# Changing an antibody's interface with a halobacterial acyl dehydratase

The starting design was an antibody Fv, with a heavy chain (HC) and a light chain (LC), set against the strands and loops of an acyl dehydratase from Halobacteria.

Target: MNDIDSVSVGDRLTLEKEPSRPQLFRFSAMAWNPHRIHYDPEYAKDVEGHPDVLVQAHFHGASIQQLLLNWLPADGRLAELEWSNVGRAVPDEKLTANAEITAIDEEHGRIEFEVWTESDEGRCADGTAVVVPHE

Starting design: VH: EVQLVQSGAEVKKPGASVKVSCKASGYTYTFGFFHWVRQAPGQGLEWIGGISSLSGITVYRRKFQGRVTMTADTSTSTVYMELSSLRSEDTAVYYCARYDPRLGRFVWGQGTLVTVSS VL: DVQVTQSPSSLSASVGDRVTITCRSSQSVQYSNGNNYLSWYLHKPGKAPQLLIYEASKRASGVPDRFSGSGSGTDFTLTISSLQPEDFATYYCMQRYRNELTFGQGTKVEIK

This is the structural model for those sequences.
């Protein structure tokens, strides 16, 4: 059987992350997003009222991207990815990236996903993705 | 949580067409695969086809190919099923259903009765 | 197209009876990802189908212990260990394969 016969609508992929403060600091620097709530826990708590520094929106997208690229064969590609934040996450808590197949375009060799990240406190980011598993 | 609300009951004559709507509401809805299923009186559940609201890809059961058209309007979060050349055998309750990957199950509309009579 | 054959088409039973319903698919389970989406539904007139079992053997939330599913490959079974008055309904198996749903013909369970 080929790979297209082995997937179905409803198949689910997961990737667990536990972002640390040093990882988030390095990520903020690389993404050119130096907002203080992402690297200063006292500012996040005392000024903005968050329980700790916030995991950036870009980290959620990167986690979903990593999940999908890990699953794809070497000649596959991520064609589309959109997401938006719907909740917050903080460092040193488990964060799970999820992708679930919502449609298979057999004619064009594309697979459509609903994607999200979640923590123990609930949903953090929601979105959609389209991949091309074989060029 | 997503809810699916369908258009109201319809009475049609043989040879006419019917277009049933299914509006998704609740949590932000942008994309998904919507199925249409019907049940005629005294019969089992019968899958008609489905449509991706992301790409517009449709899949129709062979029995209905040529008579069914499904469309999606993302601006109103609504999908449609149009069945043409109606016969008395098409009298049924028509359901839309959407798979929710986070819940691992389908969310169903309330059903739309379509009656085909002379 | 995938074909799903359900048996029996109807049965009569008394409260407390053990009921077994079978479902056979024309297409084998997808073993490479460990996944075959075969579900069992309860359906009563005027209501949407109610999920009982998903992924062949997993009980849906809120479904009583008396409902269980088993099987692999092409052959699947729903068992009701002790039939209750509220279990009078029509039962369907449903297979998801790619973009398609396929229902069995249904099994009407009638109380004697």
């Amino acid at each position: 059987m080929n790979d297209i016969d082995s997937v179905s609508v409803g198949d689910r992929l997961t990737l667990e992350k536990e972002p640390s403060r040093p990882q988030l600091f390095r990520f903020s620097a690389m993404a050119w997003n130096p907002h203080r709530i992402h690297y200063d826990p006292e500012y996040a708590k005392d000024v903005e009222g968050h329980p700790d520094v916030l995991v950036q929106a870009h980290f959620h997208g990167a986690s979903i991207q990593q999940l999908l690229l890990n699953w794809l064969p070497a000649d596959g590609r991520l064609a589309e990815l959109e997401w938006s934040n719907v909740g917050r996450a903080v460092p040193d808590e488990k964060l799970t990236a999820n992708a679930e197949i919502t449609a298979i375009d057999e004619e064009h060799g594309r697979i459509e996903f609903e994607v999200w990240t979640e923590s123990d406190e609930g949903r953090c980011a929601d979105g959609t993705a389209v991949v091309v598993p074989h060029e | 949580e997503v809810q699916l609300v369908q258009s109201g009951a319809e009475v049609k004559k043989p040879g006419a067409s019917v277009k049933v709507s299914c509006k998704a509401s609740g949590y932000t809805y942008t994309f998904g695969f919507f199925h249409w299923v019907r049940q005629a009186p005294g019969q089992g559940l019968e899958w008609i086809g489905g449509i991706s609201s992301l790409s517009g890809i449709t899949v129709y059961r062979r029995k209905f190919q040529g008579r069914v058209t499904m469309t999606a309007d993302t601006s109103t979060s609504t999908v449609y099923m149009e069945l043409s050349s109606l016969r008395s055998e098409d009298t049924a309750v028509y359901y839309c259903a959407r798979y929710d990957p986070r819940l691992g199950r389908f969310v169903w509309g309330q059903g739309t009765l379509v009656t085909v009579s002379s | 197209d995938v074909q799903v054959t359900q048996s029996p088409s109807s049965l009569s039973a008394s409260v407390g009876d053990r009921v077994t319903i079978t479902c056979r698919s024309s297409q084998s389970v997808q073993y490479s990802n460990g996944n075959n989406y075969l579900s069992w539904y309860l359906h009563k007139p005027g209501k949407a189908p109610q999920l009982l079992i998903y992924e062949a053997s997993k009980r849906a939330s809120g479904v009583p212990d008396r409902f269980s599913g088993s099987g692999s490959g092409t052959d699947f079974t729903l068992t009701i260990s002790s039939l209750q008055p509220e279990d009078f309904a029509t039962y369907y198996c449903m297979q998801r394969y790619r973009n398609e749903l396929t229902f069995g013909q249904g099994t009407k369970v009638e109380i004697k």

Numbering runs sequentially along each chain, and residues without HC or LC belong to the target. The HC covered a largely acidic stretch of strands: HC S52 and HC S55 hydrogen-bonded to E112, HC R98 formed a salt bridge with E114, and HC R102 paired with E114 and D126. The LC met the segment from V7 to D11, along with I104 and E106.

All structures, gains, losses and unchanged outcomes here were estimated by computation, not measured. Each step altered the baseline, the best design so far.

## Step 1: HC Y27Q/LC R96Q

This pair was predicted to be very harmful. HC Y27 had no steady contact, whereas LC R96 had hydrogen-bonded to the backbone of V9. Losing that arginine was the likelier cause, but the variant could not be placed reliably, and the changes were not separated.

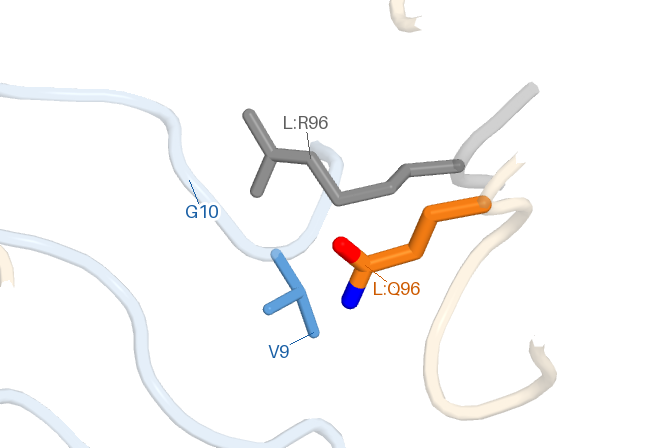
LC R96Q near V9 and G10, with the old side chain gray, the new one orange and target residues blue. Only one of the repeated predictions is pictured each time, with dashes for its possible hydrogen bonds; the description keeps to bonds found in a majority of the models.

## Step 2: HC Y99R

The change was predicted to be harmless but no better, so it was not kept. In CDR-H3, the tyrosine's contact with G10 gave way to a salt bridge with E100. HC R102 meanwhile lost its bridges to E114 and D126, perhaps cancelling the gain.

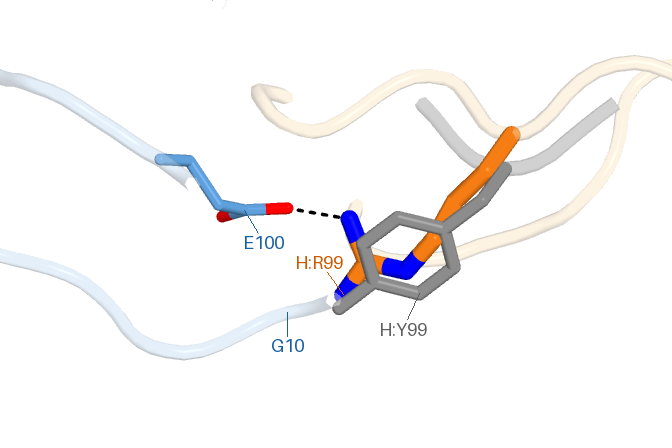
HC Y99R with target G10 and E100.

## Step 3: HC Y27G

Removing this CDR-H1 ring was predicted to be neutral, and the baseline stayed. Neither residue touched the target consistently. Small shifts elsewhere may have balanced out: LC Y31 gained contacts with V9 and G10, for example, while HC F31 left T128.

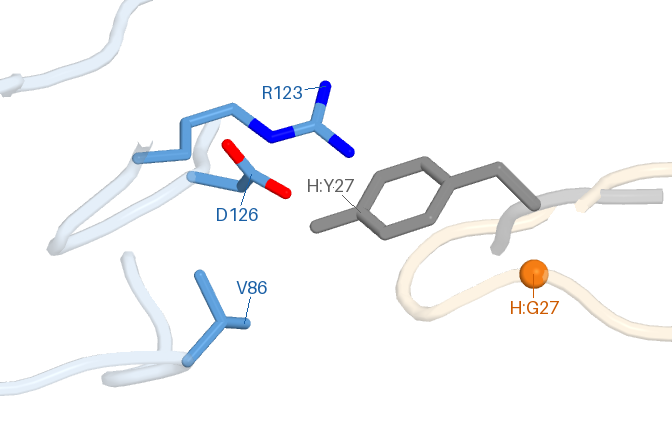
HC Y27G with target V86, R123 and D126.

## Step 4: HC I57R/LC R98F

Together these were predicted to be severely harmful. HC I57 had rested against D105, while LC R98 had hydrogen-bonded along V7 to V9 and paired with E106. No dependable placement emerged. Phenylalanine cannot form that salt bridge, though either change could have been responsible.

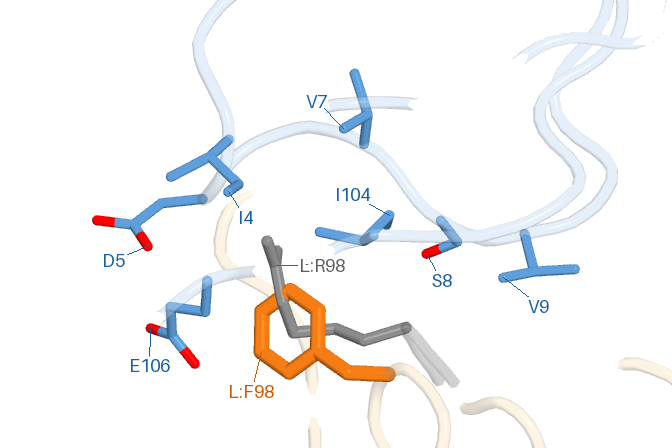
LC R98F with target V7, S8, V9, I104 and E106.

## Step 5: HC R102S/LC R98K

Replacing both arginines was predicted to do great harm. The new contacts could not be established. Serine probably lacked the reach of HC R102 toward E114, W116 and D126, and lysine kept the charge of LC R98 without its broad hydrogen-bonding tip. Their separate costs remained unknown.

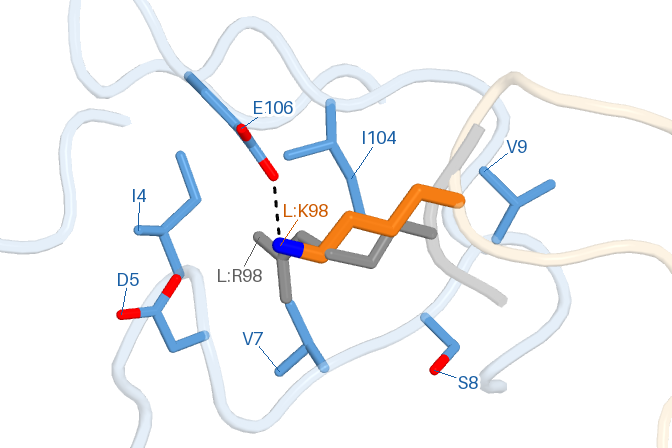
LC R98K with target V7, S8, V9, I104 and E106.

## Step 6: HC S52K/LC S32T

The predicted effect was strongly harmful. HC S52 had hydrogen-bonded to E112, and LC S32 had only grazed S6. Lysine might seem a natural partner for glutamate, but it may have been too long here. With the variant's position uncertain, that remained a guess.

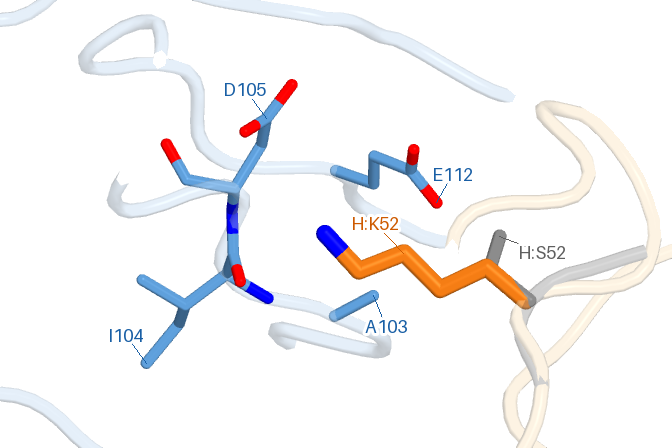
HC S52K, laid onto the earlier design's pose, near target A103, D105 and E112.

## Step 7: HC L54A

This single change was predicted to be very harmful. The CDR-H2 leucine had lain against E112, and with alanine the antibody had no convincing position. The leucine's bulk probably mattered, since even glutamate offers a hydrocarbon stem to lean on.

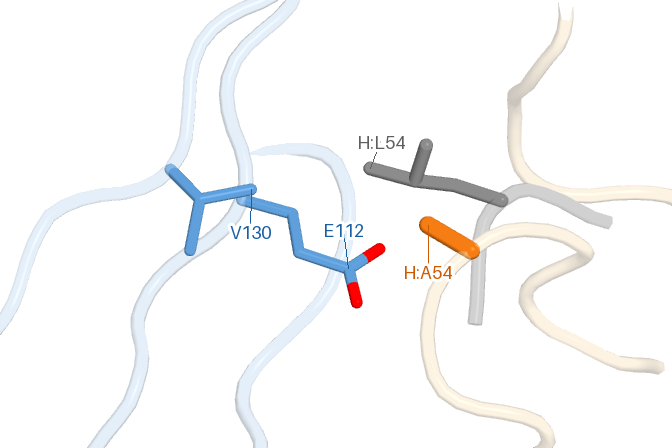
HC L54A with target E112 and V130.

## Step 8: HC P101K/LC N35H

Substantial harm was predicted for this pair. HC P101 had nestled against E100, E114 and W116, whereas LC N35 had no lasting contact. The variant's placement was unresolved. Proline's compact, rigid ring may have suited the site better than a flexible positive chain, although the histidine could also have contributed.

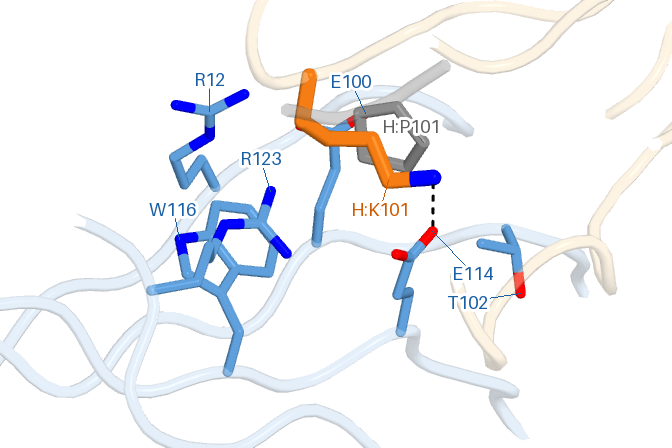
HC P101K with target E100, E114 and W116.

## Step 9: LC S32I/LC Y37N

These CDR-L1 changes were predicted to be helpful, and the variant replaced the starting design as the baseline. Where serine had grazed S6, LC I32 lay against D11 and L13 and hydrogen-bonded to D11 through its own backbone. LC N37 gave up the tyrosine's contacts with G10 and D11 and merely brushed S8, and HC R102 lost its bridge to E114. The new packing may have outweighed these losses, but neither change was tested alone.

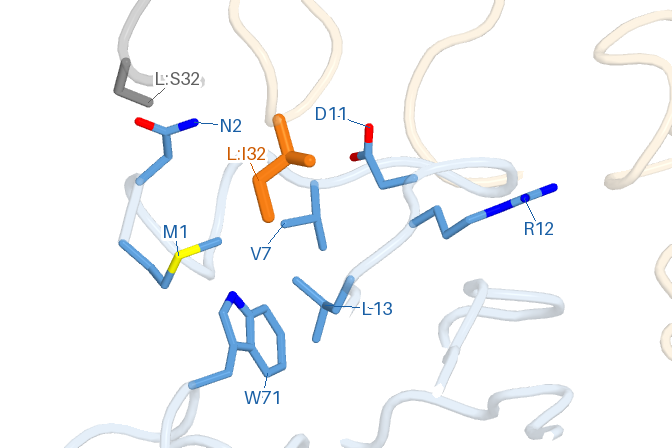
LC S32I near target D11 and L13, with the old binder laid onto the new pose.

## Step 10: HC S55D

Aspartate here was predicted to be highly harmful. The serine had hydrogen-bonded to E112, and its replacement left no trustworthy model of the complex. Repulsion between neighbouring carboxylates was a plausible cause.

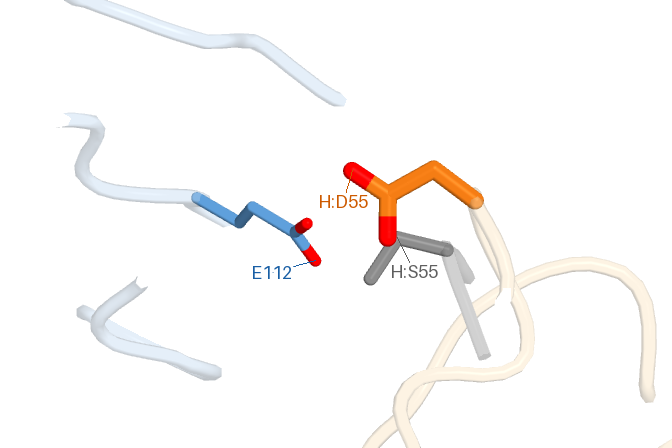
HC S55D with target E112.

## Step 11: LC R96W

This change was predicted to be very harmful. The arginine had donated a hydrogen bond to the V9 backbone, and the variant could not be positioned with confidence. A broad, rigid ring probably could not reproduce the flexible side chain's approach.

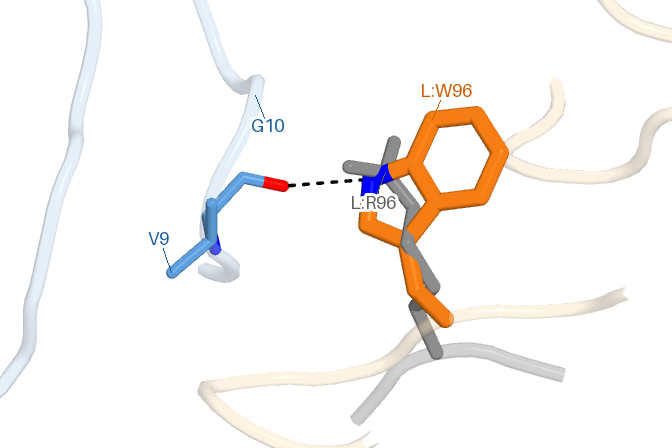
LC R96W with target V9 and G10.

## Step 12: HC I57L

The swap was predicted to be helpful and joined the baseline. Both isomers rested against D105, so the local contact did not explain the gain. Elsewhere HC Y29 reached G127, HC D100 came close to the like charge of E114, and LC R98 traded hydrogen bonds with D5, S8 and V9 for bonding to the I4 backbone.

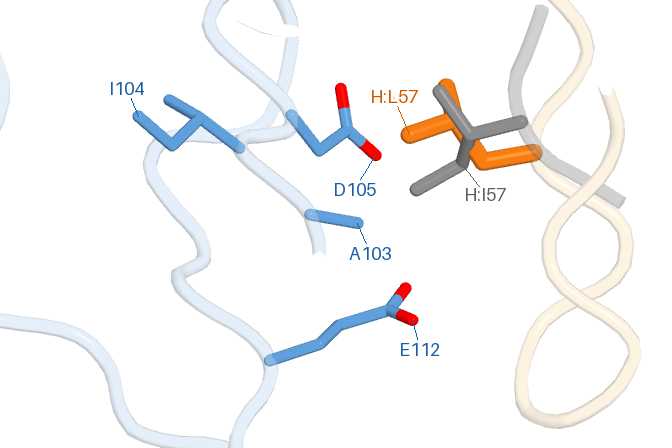
HC I57L with target A103, I104, D105 and E112.

## Step 13: LC Y31L

Leucine was predicted to help, and it was carried forward. It touched G10, as tyrosine had. LC N37 gained a hydrogen bond to the V9 backbone, while HC Y29 bonded to the W83 backbone and met S84. The smaller side chain may have let both chains settle more closely.

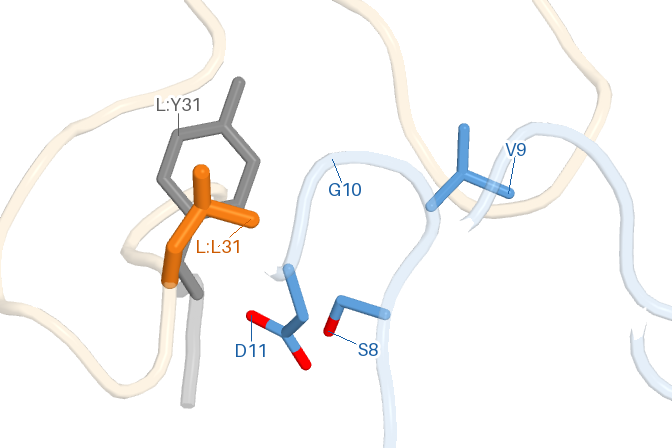
LC Y31L with target S8, V9, G10 and D11.

## Step 14: LC R96N

A large harmful effect was predicted. In this baseline the arginine lay against V9, which asparagine scarcely reached, suggesting that length mattered. LC R98 gained packing against E106, but HC T28 lost contact with V86 and HC Y29 with E82.

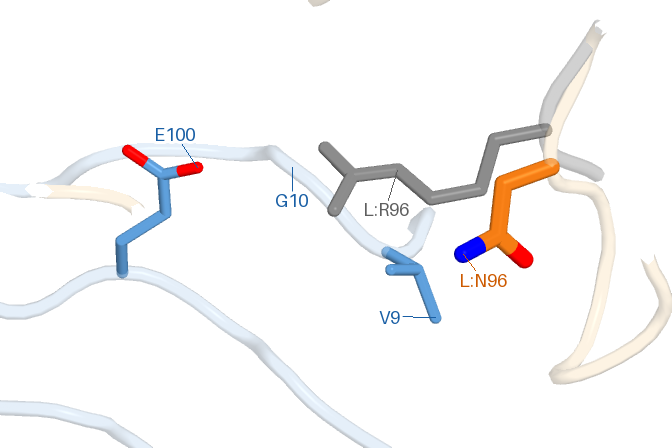
LC R96N with target V9, G10 and E100.

## Step 15: HC R102Y

Tyrosine was predicted to be severely harmful. It replaced a like-charge encounter with R123 by a hydrogen bond, but gave up the W116 contact and the D126 salt bridge. The antibody shifted, and HC T28 and HC Y29 lost contacts with V86, E82 and W83. Relieving a local repulsion apparently cost too much of the wider fit.

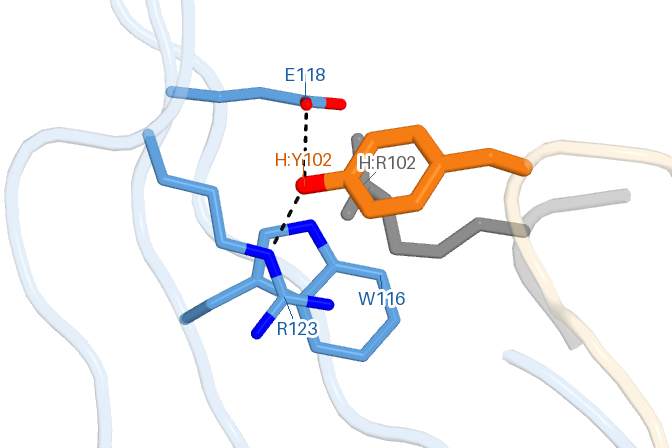
HC R102Y near target W116, E118 and R123, with the old binder laid onto the new pose.

## The resulting design: HC I57L/LC Y31L/LC S32I/LC Y37N

The baseline from step 13 was the best overall. It was predicted to be far better than the start, with a confidently modelled interface.

Final design: VH: EVQLVQSGAEVKKPGASVKVSCKASGYTYTFGFFHWVRQAPGQGLEWIGGISSLSGLTVYRRKFQGRVTMTADTSTSTVYMELSSLRSEDTAVYYCARYDPRLGRFVWGQGTLVTVSS VL: DVQVTQSPSSLSASVGDRVTITCRSSQSVQLINGNNNLSWYLHKPGKAPQLLIYEASKRASGVPDRFSGSGSGTDFTLTISSLQPEDFATYYCMQRYRNELTFGQGTKVEIK

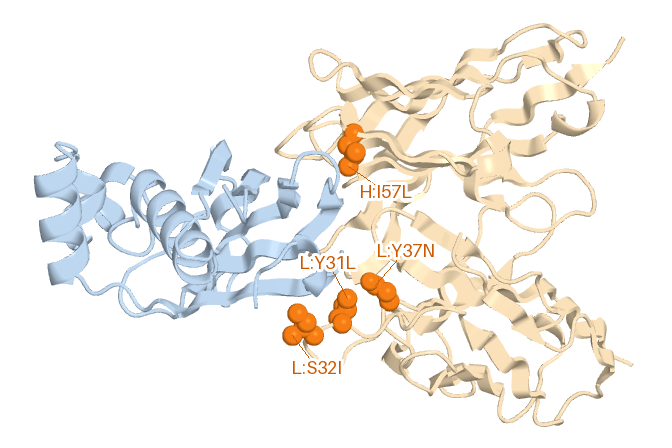
The whole final complex, with the target pale blue, the binder pale orange and side chains that differ from the start as orange spheres.

## What this target wants from a binder

Around E112, the predictions favored small hydrogen-bond donors at HC S52 and HC S55, flanked by leucines at HC 54 and HC 57. Further along the strands, the favored design kept HC R98 paired with E114, HC P101 against W116, and HC R102 reaching W116 and D126.

On the LC, the predictions favored aliphatic side chains at positions 31 and 32 against G10 and D11, the latter together with LC N37. They also favored long arginines at LC 96, beside V9, and LC 98, beside E106. Support for HC S52, HC P101 and LC R98 came only from paired changes, and HC R98 was never varied.

HC 27 and HC 99 each tolerated a substitution. The clearest things to avoid, by these predictions, were a negative charge beside E112, trimming HC L54, and replacing LC R96 or HC R102 with the shorter or aromatic residues tried here. Adding positive charge brought no predicted gain in any step, despite the acidic surface.